An aspartate in the last helix of the target, the protein with UniProt accession Q9YBD5, lies amid a site that combines acidic side chains, basic ones and proline-rich loops. The binder is a nanobody, examined here as a ranked series of variants. All structures and effects on binding described below are computed, and none has been measured.

Target sequence: MEGEGLLVRKIRSGVVIDHIPPGRAFTMLKALGLLPPRGYRWRIAVVINAESSKLGRKDILKIEGYKPRQRDLEVLGIIAPGATFNVIEDYKVVEKVKLKLPEESQGVLRCPNPTCITRKEREKAVSKMVLVSQDPPAYRCVYCGTTVMGDEIHDLISP

Starting nanobody: EVQLVESGGGVVQPGGSLRLSCAASGFPFSEWAMSWVRQAPGKGPEWVSSIYSHSGRTQYADSVKGRFTISRDNSKNTLYLQMNSLRPEDTALYYCAKDMYSWEKHDWSSQGTLVTVSS

Modelled complex:
């Protein structure tokens, strides 16, 4: 029960992402390409550090008119697994999805190793990162074996 | 508009020190990993160091490990490179780059700062 008064007005259509761990809303916007300079075509509401019966504290993200691609859902799952993704139509939730860490990422997470073959501009190798731990989240590059964990994974998301 | 303005370069003797700064604007600096890249005369760009956005973990090229220290101050939107024990081979034009990957695609949006190490 998220309190009787809403911190932000309901949206007619778009997406609401709830139960975001505190401090990750702007990371989501960056990864979706919705921060300045590129993102100002969207009406976006961000609630930081709201009270949550589920998490104690949370962030909330509302994006009017937004229809995410499958790649965007992968990105959101990497940043905030366990958060609730809500599709809104006519002011009502028409679909609700719990975000999760993808078991593998191809072309979305890039390898952090500067000498990896996937980091060389002239090579055609596409990054492939596989999930090796849920808690803390950790991914390993299939080419060079480099592992990244925790919130460092967020710096690896390809724009 | 994204702007990266480097400063702090100069002429120094071998064994000396310099501290480079990169003032960033036009993007949410605290959300981006940042890198230093250098380009010696007649050579291609060489990655020097990176720092993660949230964890602050650092990475260094083998040629500078132990001598250079990357840091950031998110309250000032500024990236730093402390360079100690400078050698003639460190002579280069130094650039900062947004994220861990943009340096791979040569981008002349900034002028860089020149470091010259010579007797």
């Amino acid at each position: 029960m998220e309190g009787e008064g809403l911190l932000v007005r309901k949206i007619r259509s778009g997406v609401v992402i709830d139960h975001i761990p505190p401090g990750r809303a702007f990371t989501m916007l960056k990864a979706l390409g919705l921060l300045p300079p590129r993102g100002y075509r969207w009406r976006i509401a961000v609630v930081i550090n709201a009270e949550s019966s589920k998490l104690g504290r949370k962030d909330i993200l509302k994006i009017e008119g937004y229809k995410p691609r499958q790649r965007d859902l992968e990105v959101l799952g990497i940043i905030a697994p366990g958060a609730t993704f809500n599709v809104i139509e006519d002011y009502k939730v028409v679909e609700k999805v719990k975000l999760k860490l993808p078991e593998e990422s191809q072309g979305v997470l890039r390898c952090p190793n500067p000498t990896c073959i996937t980091r060389k501009e002239r090579e055609k190798a596409v990054s492939k990162m596989v999930l090796v731990s849920q808690d803390p989240p950790a991914y390993r590059c299939v080419y060079c074996g480099t592992t990244v964990m925790g919130d460092e994974i967020h710096d690896l998301i390809s724009p | 508009e994204v702007q990266l303005v480097e400063s702090g370069g100069g002429v120094v003797q071998p064994g000396g020190s310099l501290r480079l700064s990169c003032a960033a604007s036009g993007f949410p600096f605290s959300e981006w990993a940042m890198s230093w890249v250098r380009q010696a005369p007649g050579k291609g760009p060489e990655w020097v160091s990176s720092i993660y956005s949230h964890s602050g973990r650092t990475q260094y090229a083998d040629s500078v490990k132990g001598r250079f220290t990357i840091s950031r101050d998110n309250s000032k939107n500024t990236l730093y490179l402390q360079m100690n024990s400078l050698r003639p081979e460190d002579t280069a034009l130094y650039y900062c780059a947004k994220d861990m990957y943009s340096w791979e695609k040569h981008d002349w949006s900034s002028q860089g700062t020149l470091v010259t190490v010579s007797s």

Numbering runs sequentially along each chain, without an antibody scheme. The aspartate, Asp155, initially meets binder residues Ala33, Tyr52 and Ser53, while nearby target Glu152 meets binder Tyr52, Ser55 and Arg57. The nanobody's first binding loop (CDR1) reaches target Thr27, Lys30 and Leu35, and its third (CDR3) faces target Arg110 and Arg119.

## Round 1: R57K

R57K replaces a binder arginine that lies against target Glu152 and forms a salt bridge with it. Predicted affinity decreases slightly, so the starting design remains the running best. Lysine keeps the salt bridge but not the packing, and binder Ser55 also lets go of Glu152. These losses may outweigh the contacts gained elsewhere.

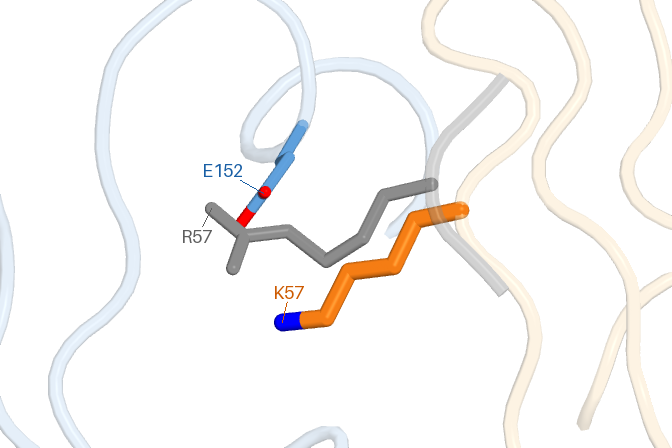
R57K beside target Glu152, with the old side chain in gray, the new one in orange and the target in blue. These views use one predicted model apiece and draw its polar contacts as dashes; the text goes by what most predictions agree on, which may be fewer bonds.

## Round 2: M100Y

Binder Met100 in CDR3, whose backbone hydrogen-bonds to target Arg119, becomes tyrosine. The mutation is predicted to be very damaging and is dropped. The nanobody can no longer be placed reliably, so either the ring's bulk or its hydroxyl may be a poor fit.

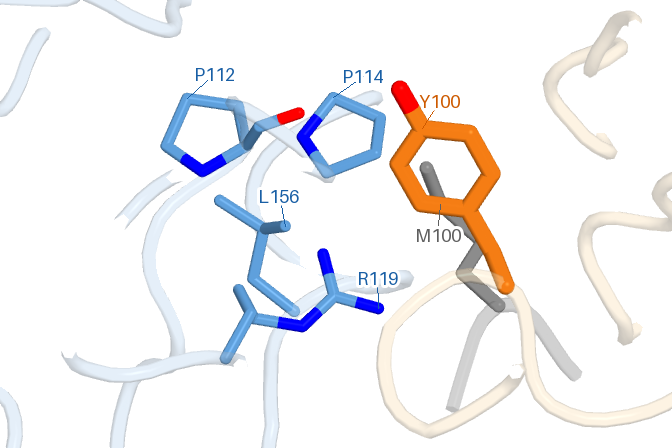
M100Y with target Pro112, Pro114, Arg119 and Leu156.

## Round 3: E104Q

Binder Glu104 forms salt bridges with target Arg110 and Arg119 and rests against the latter. With E104Q the nanobody is predicted to bind worse, and glutamate stays. The variant sits differently on the target, and Gln104 finds no lasting partner. Since glutamine is similar in size but neutral, charge is probably what matters beside these arginines.

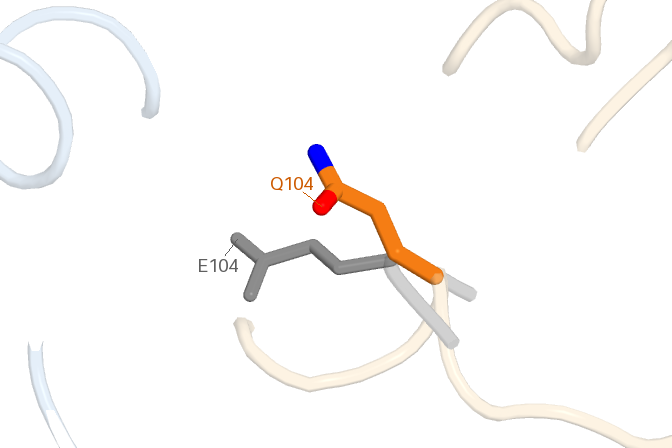
E104Q, with the old binder superimposed on the new pose.

## Round 4: M100F

M100F puts phenylalanine in place of binder Met100, the residue bonded through its backbone to target Arg119. This is predicted to be advantageous, and the variant becomes the running best. Phe100 keeps that bond and packs against target Pro112, Asp155 and Leu156, while binder Tyr101 gains a hydrogen bond to the backbone of target Arg110. The ring seems to fill a largely nonpolar hollow, which suggests that tyrosine's difficulty is its hydroxyl, a group that needs both room and a polar partner.

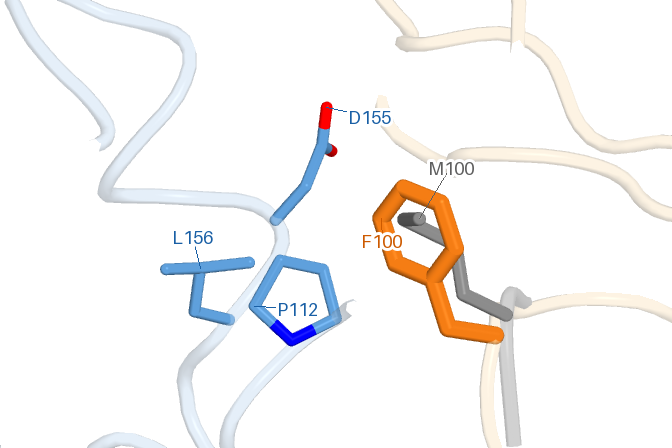
M100F with target Pro112, Asp155 and Leu156.

## Round 5: A33T

A33T enlarges binder Ala33, which in the running best touches target Asp155 and hydrogen-bonds to it through the backbone. The change is expected to hurt greatly and is set aside. No dependable binding arrangement emerges, perhaps because a branched side chain crowds the close approach to Asp155.

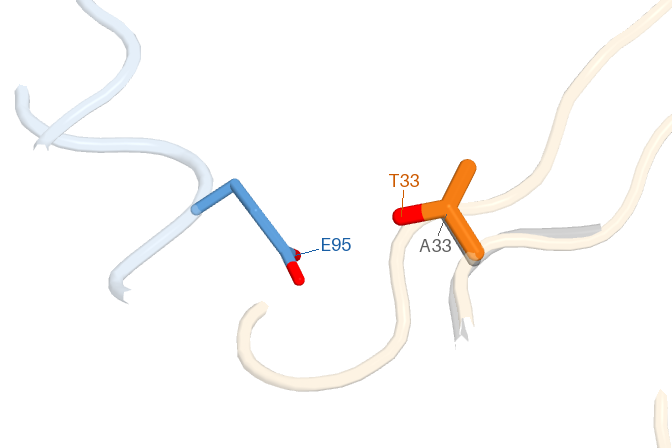
A33T near target Glu95, with the old binder overlaid on the new pose.

## Round 6: E104M

Methionine now replaces binder Glu104, the salt-bridge partner of target Arg110 and Arg119. Predicted affinity decreases sharply, and the running best is unchanged. The nanobody's position becomes uncertain. Neither neutral replacement, polar or hydrophobic, matches glutamate, strengthening the inference that this position needs a negative charge.

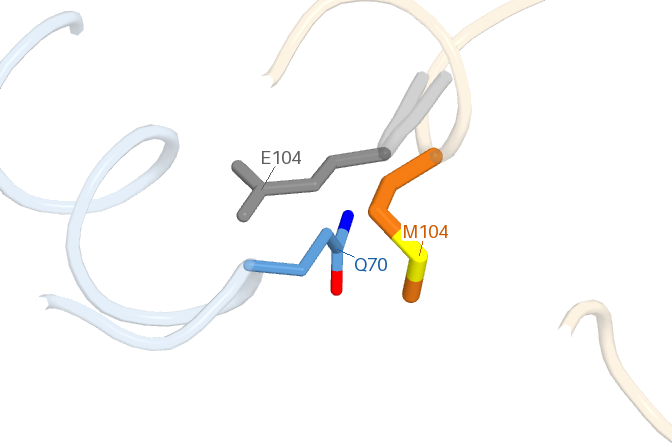
E104M near target Gln70, with the old binder aligned to the new pose.

## Round 7: E31Q

In CDR1, binder Glu31 hydrogen-bonds to target Thr27 through its side chain and to Lys30 through its backbone. E31Q is predicted to be very harmful and is not kept. The model settles on no clear complex. Glutamine could in principle make both bonds, so the contacts alone do not explain the result, although lost attraction to Lys30 may contribute.

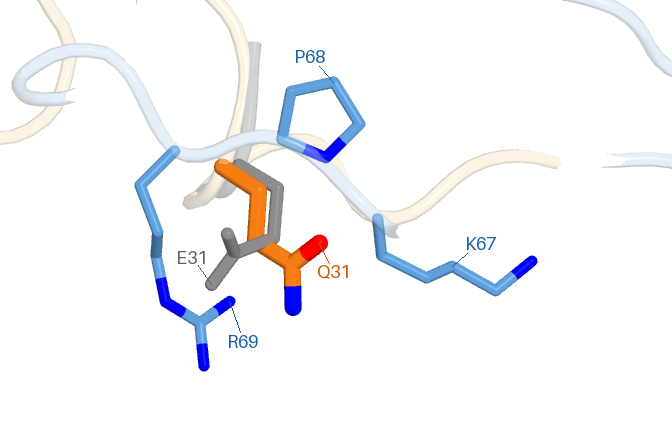
E31Q with target Lys67, Pro68 and Arg69, the old binder overlaid on the new pose.

## Round 8: S55A

S55A removes the hydroxyl of binder Ser55, a second-loop (CDR2) residue that touches and hydrogen-bonds to target Glu152. The variant is predicted to bind far worse and is discarded. Its placement is unreliable, plausibly because alanine's methyl group cannot donate a hydrogen bond to the carboxylate.

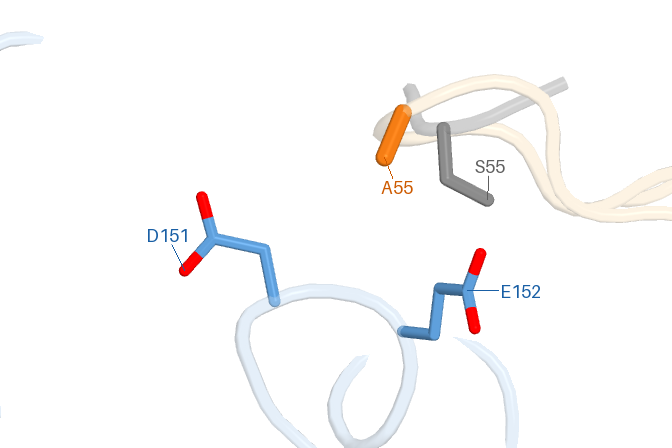
S55A beside target Asp151 and Glu152.

## Round 9: Q59M

Binder Gln59, just beyond CDR2, only grazes target Pro112 and Pro114. With Q59M, predicted affinity increases greatly, and Met59 joins Phe100 in the running best. Methionine packs against Pro112, while binder Arg57 stops packing against target Glu152. A flexible nonpolar side chain probably suits the proline ring better than an amide does, though the contact change is modest for so large an effect.

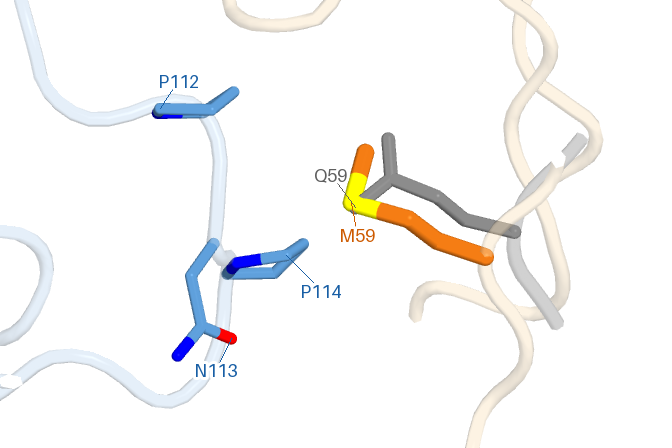
Q59M with target Pro112, Asn113 and Pro114.

## Round 10: P28M/F100K

P28M/F100K alters binder Pro28, which touches target Leu35, and Phe100, which contacts target Pro112, Arg119, Asp155 and Leu156. The pair is predicted to be severely damaging, and neither mutation is retained. The nanobody shifts: Met28 lies against target Phe26 and Leu35, Lys100 merely brushes Arg119, and binder Ala33 and Ser55 lose contacts with the acidic helix. A charge in the nonpolar hollow is the likelier cause, but the two effects are not separated.

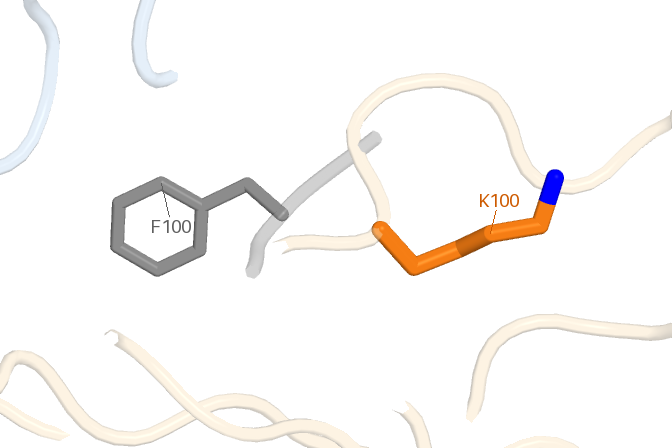
The F100K mutation, with the old binder superimposed on the new pose.

## Round 11: S53G

Binder Ser53 hydrogen-bonds to target Asp155 through both backbone and side chain. S53G is expected to hurt badly, so serine stays. No trustworthy pose remains. Glycine lacks the hydroxyl and makes the backbone more flexible, and either change could loosen the hold of CDR2 on the aspartate.

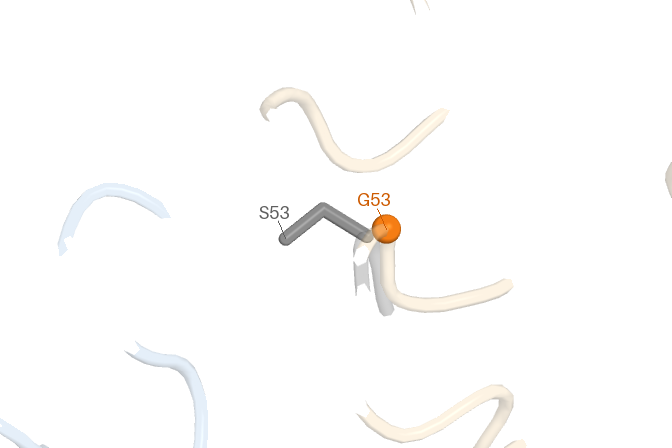
S53G, with the old binder aligned to the new pose.

## Round 12: A33Y/F100Y

Tyrosines replace binder Ala33, which rests on target Asp155, and Phe100, which meets that aspartate along with Pro112, Arg119 and Leu156. Predicted affinity decreases steeply, and the running best stands. The complex is too uncertain to interpret. Both mutations are suspect, since Tyr100 and the smaller enlargement to Thr33 are each predicted to be harmful alone.

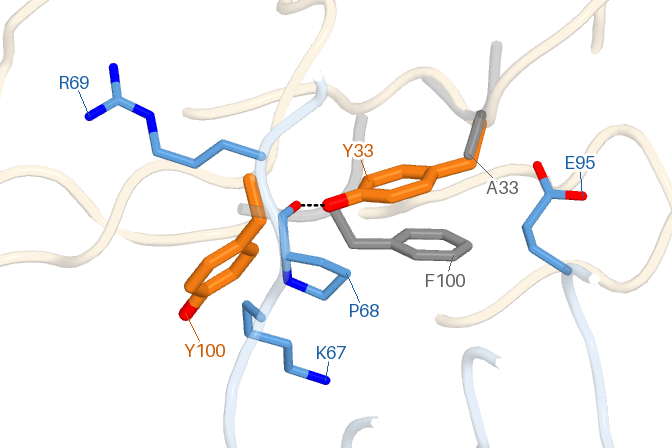
A33Y/F100Y with target Lys67, Pro68, Arg69 and Glu95, the old binder overlaid on the new pose.

## Round 13: P28M/R57V

P28M/R57V changes binder Pro28, next to target Leu35, and Arg57, which now bonds to the backbone of target Thr147 as well as pairing with Glu152. Together the mutations are predicted to be highly harmful, and both are dropped. The nanobody finds no well-defined position. Valine's side chain can make neither of arginine's polar contacts, a plausible explanation, although a cost from Met28 cannot be excluded.

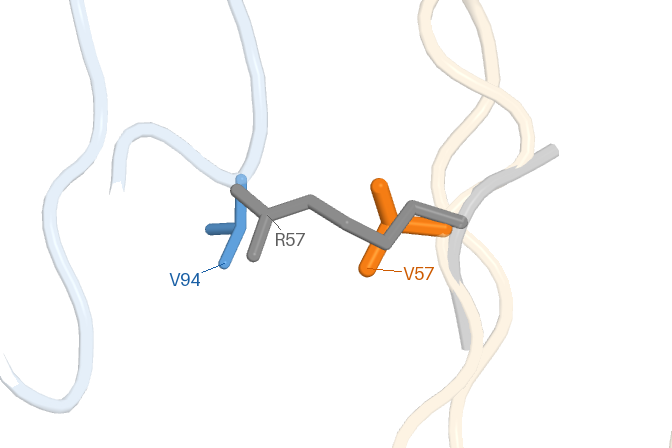
R57V near target Val94, with the old binder superimposed on the new pose.

## Round 14: P28W/W32E

In CDR1, P28W/W32E replaces binder Pro28 and Trp32, which lie against target Leu35 and Lys30 respectively. The combination is predicted to be slightly helpful and is carried into the running best. Trp28 covers target Phe26 and Leu35 and hydrogen-bonds to the backbone of Pro36. Glu32 still lies along Lys30 and adds a salt bridge, while binder Met59 loses its packing against target Pro112. The broader nonpolar contact, the new charge pair or both could account for the gain.

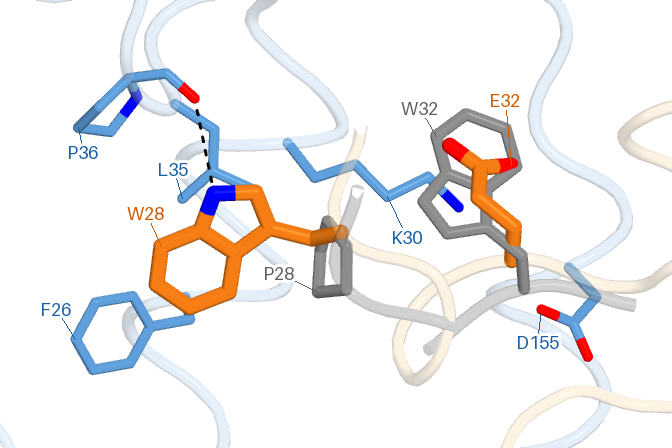
P28W/W32E with target Phe26, Lys30, Leu35, Pro36 and Asp155.

## Round 15: E32W/H54D

E32W/H54D restores tryptophan in place of binder Glu32, the partner of target Lys30, and substitutes aspartate for binder His54, which touches target Asp151. This variant is predicted to bind much worse and is rejected. It has no reliable bound arrangement. Earlier designs accommodate Trp32, so repulsion between Asp54 and the acidic helix seems likely, but the lost salt bridge or a poor fit between Trp32 and Trp28 may also matter.

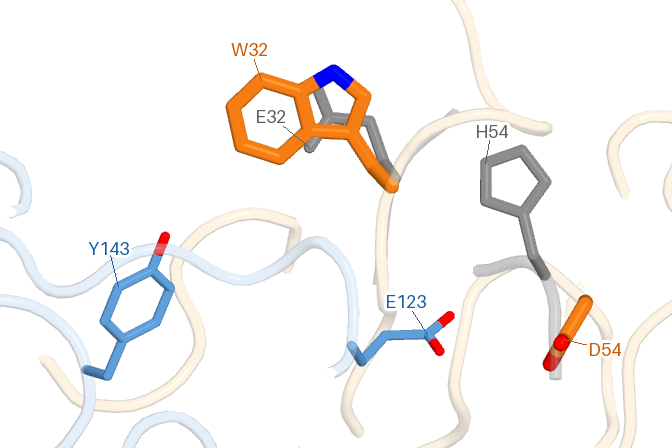
E32W/H54D with target Glu123 and Tyr143, the old binder aligned to the new pose.

## What the predictions favor

The best design overall is that of round 14, which carries P28W/W32E/Q59M/M100F. It is predicted to bind far better than the start, through a confidently modelled interface.

Final nanobody: EVQLVESGGGVVQPGGSLRLSCAASGFWFSEEAMSWVRQAPGKGPEWVSSIYSHSGRTMYADSVKGRFTISRDNSKNTLYLQMNSLRPEDTALYYCAKDFYSWEKHDWSSQGTLVTVSS

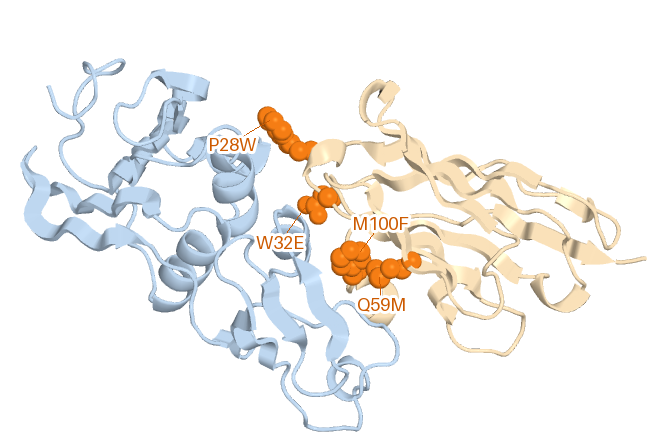
The final complex, with the target in pale blue, the binder in pale orange and side chains that differ from the start as orange spheres.

Against the target's acidic helix, the predictions favor small residues and hydrogen-bond donors on the binder: Ala33 and Ser53 at Asp155, and Ser55 and Arg57 at Glu152, with lysine a slightly poorer choice at 57. Basic target residues appear to call for carboxylates, namely binder Glu104 at Arg110 and Arg119, and binder Glu31 near Thr27 and Lys30. Binder Trp47, Tyr52 and Tyr101 also line the interface but are untested.

The clearest predicted gains come from nonpolar side chains, binder Phe100 between target Pro112 and Leu156 and binder Met59 near the same proline, although the methionine's packing does not persist. Binder Trp28 and Glu32 add a little as a pair. The predictions argue against neutralizing binder positions 31 or 104, removing the hydroxyls at 53 or 55, enlarging 33 or placing tyrosine at 100. On the weaker evidence of paired mutations, they also disfavor lysine at 100, valine at 57 and aspartate at 54.